Student: The target is a BON domain protein from Gemmataceae: MSLPELVTQRVADRTSRRVQNLEVEIATGGDRVVLRGRASSYHVKQLAQQGAREALPHARLENAIVVE

The starting design is an antibody Fv: VH: EVQLVESGPALVKPTQTLTLTCSFSGFSLSTELAIVSWIRQPPGKALEWLALILIFEGRDYITYSSSLKTRLTISKDTSKSQVVLTMTNMDPVDTATYYCARLEFPPGGVAIIIALWGRGTLVTVSS VL: QPVLTQPPSASGTPGQRVTISCSGSSSNIEKYYISWYQQVPGTAPKLLIYGNNNRPSGVPDRFSGSKSATSASLAISGLQSEDEADYYCAANVDVSHLIYVFGGGTKLTVL

How does it sit?

Tutor: Every structure and outcome here reflects a computer prediction of the interface rather than an experiment. Numbering is sequential along each chain; binder residues are marked heavy or light, and all others are the target's.

Heavy F56 lies against L6 and A55, heavy F105 against L3 and L56, and heavy Y61 against M1 and S2. Along a target helix, heavy E57 forms a salt bridge with R10, while heavy R59 pairs with D13 and hydrogen-bonds to Q9. Heavy V110, light Y33 and light V95 gather around the loop from G29 to D31. Backbone hydrogen bonds join heavy G108 to H58, heavy V110 to G30, and light S96 to L3.

Student: With that as the parent sequence, is the variant with heavy F56M, F105V and G109Q going to bind worse?

Tutor: Yes, far worse, the prediction says. It has no reliable pose, so its contacts are unknown. Two aromatic rings leave hydrophobic patches, and glutamine adds bulk where glycine skims G30, H58 and A59. Any of these could be responsible.

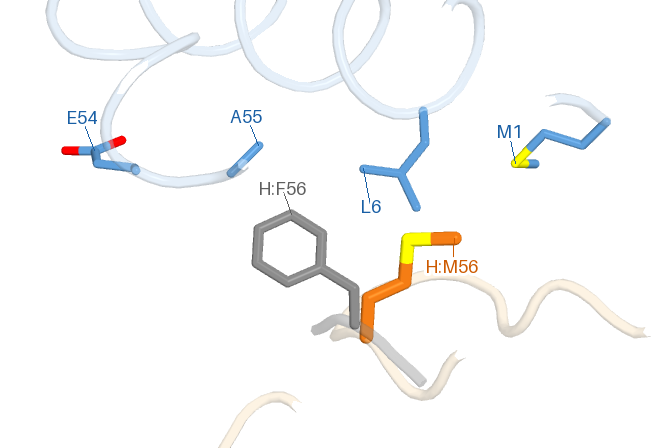
Heavy F56M laid onto the parent's pose near target M1, L6, E54 and A55, with the old side chain gray, the new one orange and target residues blue. These views use one predicted model apiece and draw its polar contacts as dashes; a bond that most other predictions lack is treated as absent in the text.

Student: If the binder carries heavy L33P, does binding get stronger?

Tutor: No, it is predicted to weaken sharply. The leucine only grazes A55, and the variant cannot be placed with confidence, so contacts don't explain this. Proline may alter the loop's shape in this sequence context.

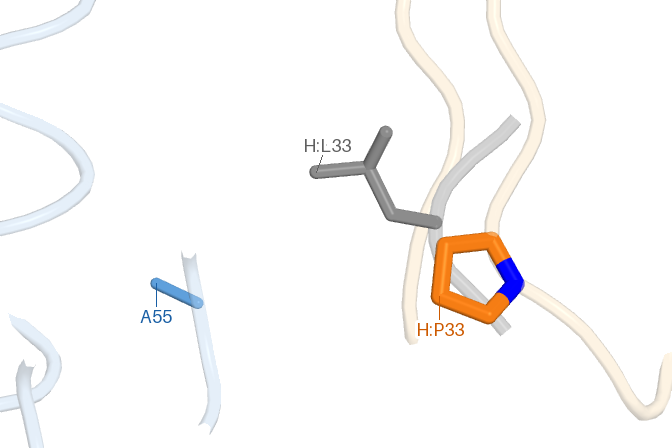
Heavy L33P laid onto the parent's pose beside target A55.

Student: Does heavy R59K make the binder stickier?

Tutor: No, about equally sticky, as modelled. Lysine keeps the hydrogen bond to Q9 but loses the packing there and the D13 salt bridge, while heavy Y61 trades S2 for L6. That salt bridge seems dispensable here. The parent sequence stays.

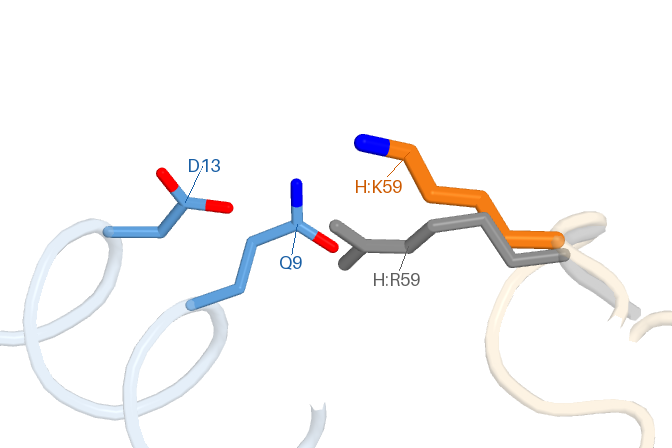
Heavy R59K with target Q9 and D13.

Student: Will heavy F56S, R59P and P107Y together bind worse?

Tutor: No, predicted binding is about equal, in a shifted pose. Heavy S56 gives up L6 and A55 to touch P57 and hydrogen-bond to the E54 backbone. Heavy P59 leaves Q9 and D13 for R10, and heavy Y107 finds no steady partner where proline brushed H58.

Heavy E57 loses R10 and heavy Y61 loses M1, but the latter gains L3 and L6, which may compensate. These substitutions are not carried forward.

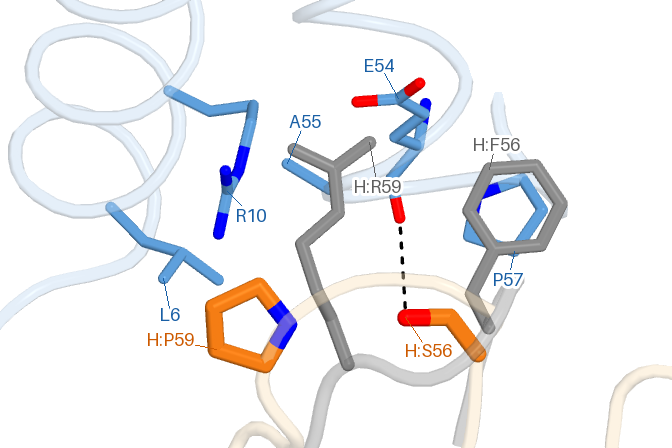
Heavy F56S and R59P, with the old binder laid onto the new pose, near target L6, R10, E54, A55 and P57.

Student: Would light Y33G strengthen binding?

Tutor: No, computed binding is much weaker, with no dependable pose. The tyrosine rests on G29 and D31, and glycine has no side chain to offer, so this target loop probably loses a support.

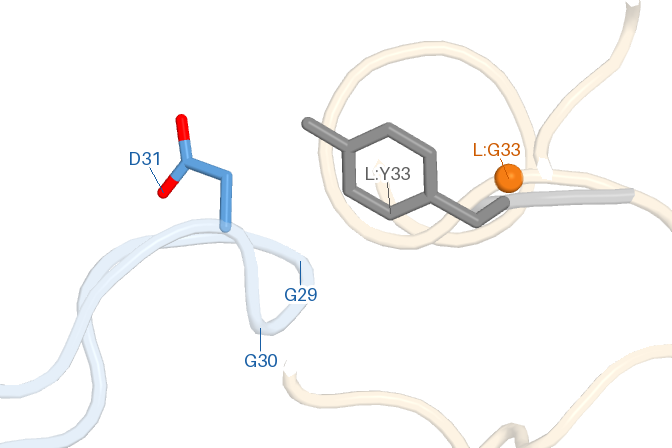
Light Y33G laid onto the parent's pose near target G29, G30 and D31.

Student: Does heavy G109E with light K31T and S96Y make it stickier?

Tutor: No, far less sticky in the prediction, and its placement is uncertain. In the parent, heavy G109 lies close to G30, H58 and A59, light K31 brushes T28 and G29, and light S96 fits against L3 and P4. Glutamate or tyrosine might crowd a site suited to a small residue, but this step cannot separate the effects.

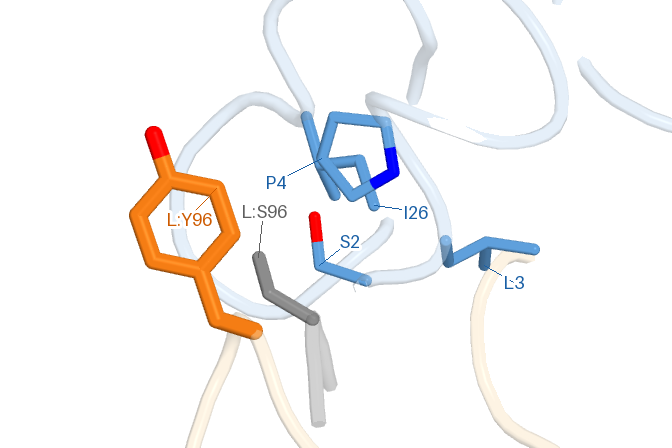
Light S96Y laid onto the parent's pose near target S2, L3, P4 and I26.

Student: Is light S96G alone going to bind worse?

Tutor: Yes, it is expected to be far worse, and no trustworthy pose emerges. Glycine could in principle keep serine's backbone bond to L3. I infer that the packing on P4 matters, or that glycine makes the loop too flexible to hold that bond.

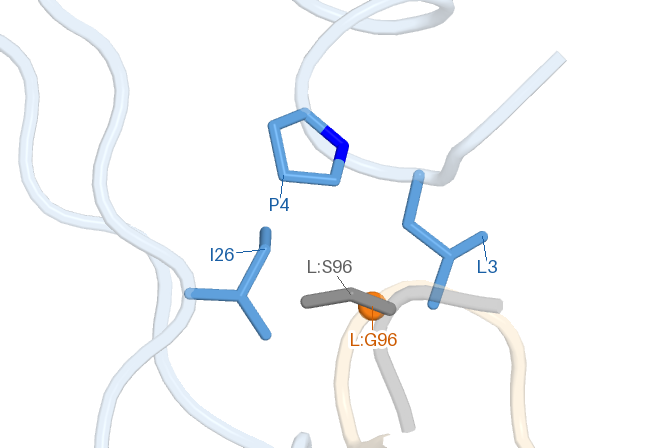
Light S96G with target L3, P4 and I26.

Student: If it carries heavy F56G, Y61F and E104Q plus light Y33R, does binding get stronger?

Tutor: Yes, predicted binding strengthens, and this becomes the parent sequence. Light R33 keeps the contact with G29 and forms a salt bridge with D31, where tyrosine only packed. Heavy F61 still covers M1 and S2, heavy G56 lets go of L6 and A55, and heavy position 104 has no steady contact before or after.

Elsewhere, heavy G108 adds a backbone bond to R60 and light H97 reaches S2, while heavy R59 loses Q9 and heavy E57 stops packing against R10. The new charge pair is a plausible contributor, though nothing isolates it.

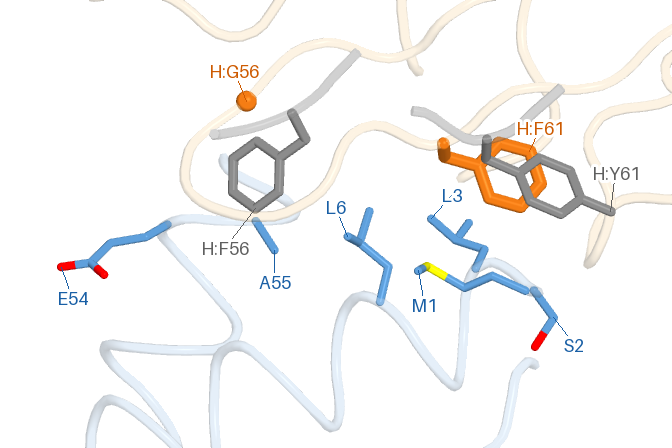
Heavy Y61F and F56G with target M1, S2, L3, L6, E54 and A55.

Student: Does light V95I make this binder stickier?

Tutor: No, it is modelled as about equally sticky and is not kept. The larger side chain still meets I26 and exchanges G30 for G29, while heavy G108 loses its bond to R60. Either branched hydrophobic residue seems to fit.

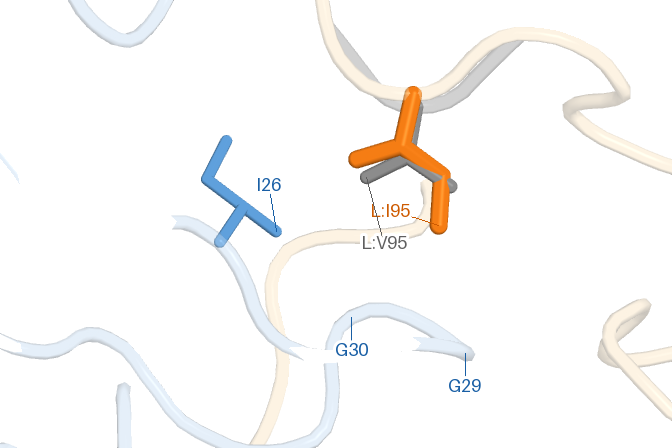
Light V95I with target I26, G29 and G30.

Student: Is a variant with heavy E57N and G109A plus light R33H and H97N going to bind worse?

Tutor: Yes, worse by prediction. Salt bridges give way to hydrogen bonds, from the backbone of heavy N57 to R10 and from light H33 to D31. Light N97 only grazes S2, heavy A109 stays marginal like the glycine, and heavy G108 loses R60. Weaker charge pairing may explain the decline, but the causes are entangled.

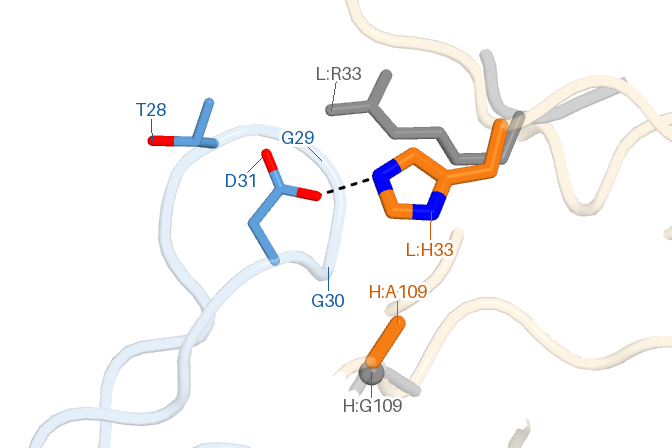
Light R33H and heavy G109A with target T28, G29, G30 and D31.

Student: Would heavy E57S, F61Y and A111T with light S96V give stronger binding?

Tutor: No, computed binding falls a long way. Heavy S57 reduces the R10 salt bridge to a hydrogen bond, and heavy G108 again loses R60. Yet heavy Y61 adds a hydrogen bond to the M1 backbone, heavy T111 settles against G30, which alanine hardly reached, and light V96 retains serine's contacts. The contacts don't account for so large a drop.

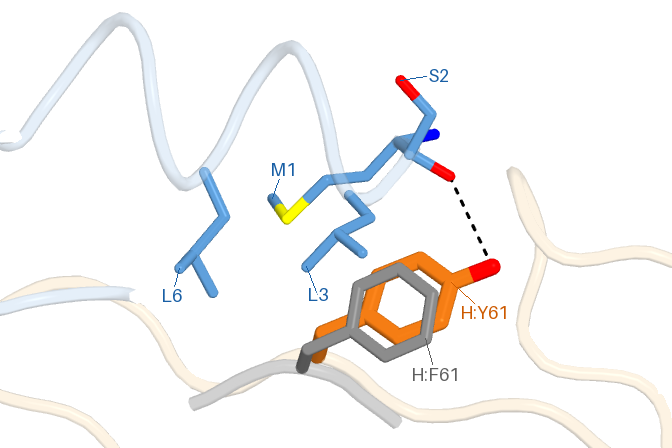
Heavy F61Y with target M1, S2, L3 and L6.

Student: Do heavy L54I, E57N and G108S make it stickier?

Tutor: No, it is predicted to be less sticky. Heavy S108 loses glycine's backbone bonds to H58 and R60, perhaps because they need a shape that glycine adopts more easily. Heavy N57 replaces the salt bridge with backbone hydrogen bonds to R10 and E54, and heavy position 54 remains peripheral.

Neighbours rearrange too: heavy F105 moves from L3 to H58 and A59, light L98 picks up L3, heavy F61 loses M1, and heavy V110 loses I26. No single substitution can be blamed.

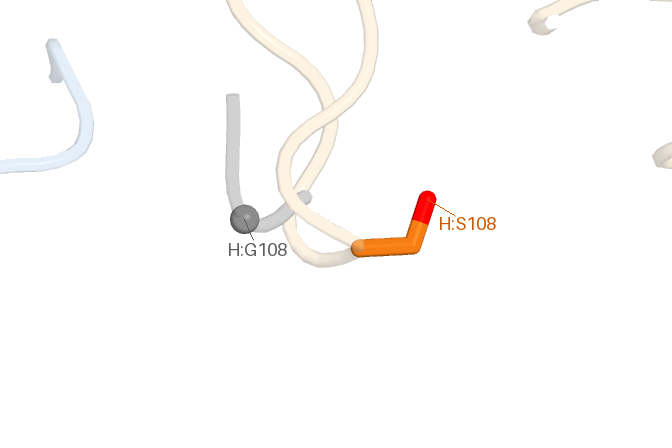
Heavy G108S, with the old binder laid onto the new pose and no target residue near enough to draw.

Student: With heavy F105L and G108T plus light R33G and S96P, does binding get stronger?

Tutor: No, modelled binding is far weaker, and the antibody sits somewhere else. Heavy L105 meets R18 and H43 instead of L3 and L56. Heavy T108 merely brushes R18, away from H58 and R60. Light G33 loses G29 and D31, and light P96 bonds to the backbone of Y42 rather than L3. Changing so many anchors together probably costs the original site.

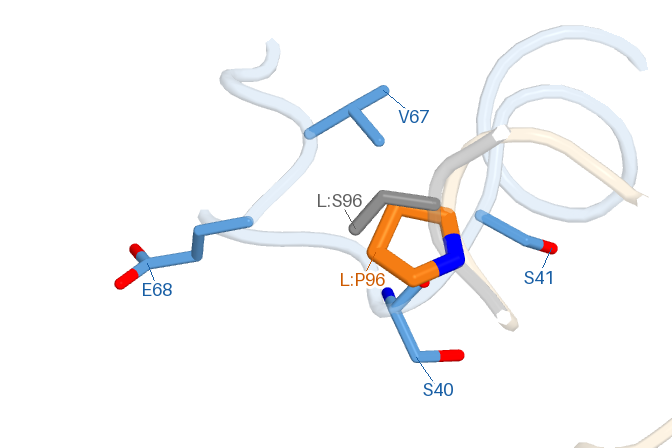
Light S96P, with the old binder laid onto the new pose, near target S40, S41, V67 and E68.

Student: Is the heavy L33P, G56F and E57D variant going to bind worse?

Tutor: No, it is predicted to bind better, and it becomes the parent sequence. Where glycine made no steady contact, the restored heavy F56 spans L6, R10, E54 and A55. Heavy P33 rests on A55, which leucine only skimmed. Heavy D57 keeps the R10 salt bridge and packs there, although it sits near the like-charged D13. Heavy R59 engages Q9 and D13, while heavy G108 loses R60, so that bond appears optional.

Burying the ring may help, but the credit is shared. Notice that heavy L33P alone fares very badly in the starting design: its effect seems to depend on the surrounding sequence.

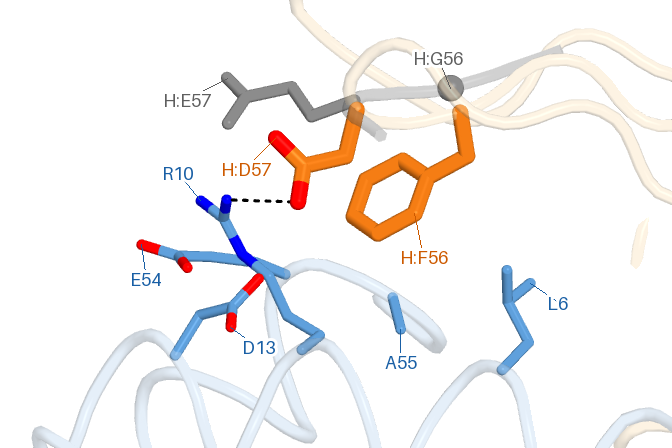
Heavy G56F and E57D with target L6, R10, D13, E54 and A55.

Student: Does heavy F61I make the binder stickier?

Tutor: Yes, stickier in the prediction, so it joins the parent sequence. Isoleucine keeps M1 and S2 and also reaches L3 and L6. Its branched shape probably fits among those leucines better than a flat ring. The gain comes even though heavy D57 stops packing against R10, heavy V110 loses L3, and heavy R59 approaches the positive R10.

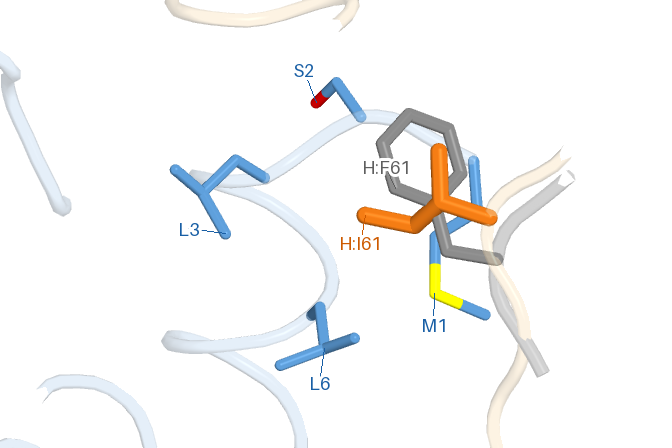
Heavy F61I with target M1, S2, L3 and L6.

Student: Which design is best overall?

Tutor: This one, predicted to bind far better than the start, with a confidently modelled interface: VH: EVQLVESGPALVKPTQTLTLTCSFSGFSLSTEPAIVSWIRQPPGKALEWLALILIFDGRDIITYSSSLKTRLTISKDTSKSQVVLTMTNMDPVDTATYYCARLQFPPGGVAIIIALWGRGTLVTVSS VL: QPVLTQPPSASGTPGQRVTISCSGSSSNIEKYRISWYQQVPGTAPKLLIYGNNNRPSGVPDRFSGSKSATSASLAISGLQSEDEADYYCAANVDVSHLIYVFGGGTKLTVL

It carries heavy L33P, E57D, Y61I and E104Q, and light Y33R.

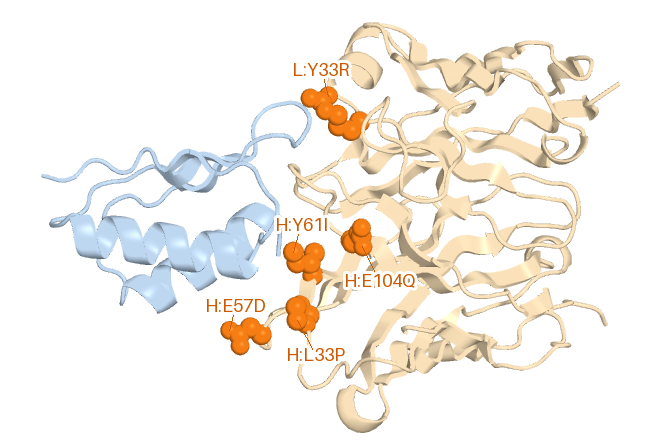
The whole final complex, with the target pale blue, the binder pale orange and side chains that differ from the start as orange spheres.

Student: What does this target want from a binder?

Tutor: The predictions favor hydrophobic cover over L3, L6, A55 and L56, supplied by heavy I61, F56 and F105. Isoleucine at heavy 61 is the only gain shown by a lone substitution, while heavy F56 can be spared in some combinations.

They also favor matching charges: an acid at heavy 57 for R10 and arginine at light 33 for D31, both inferred from combined changes. At heavy 59, arginine or lysine serves Q9. Branched hydrophobic residues suit I26 and the nearby loop, with valine or isoleucine at light 95 and the never-varied valine at heavy 110.

For the backbone bonds, they favor keeping heavy G108 and light S96. Avoid glycine at light 33 or 96, and be wary of shrinking heavy F105, neutralizing heavy 57, or adding side chains at heavy 108 or 109, since every combination doing so is predicted to bind worse.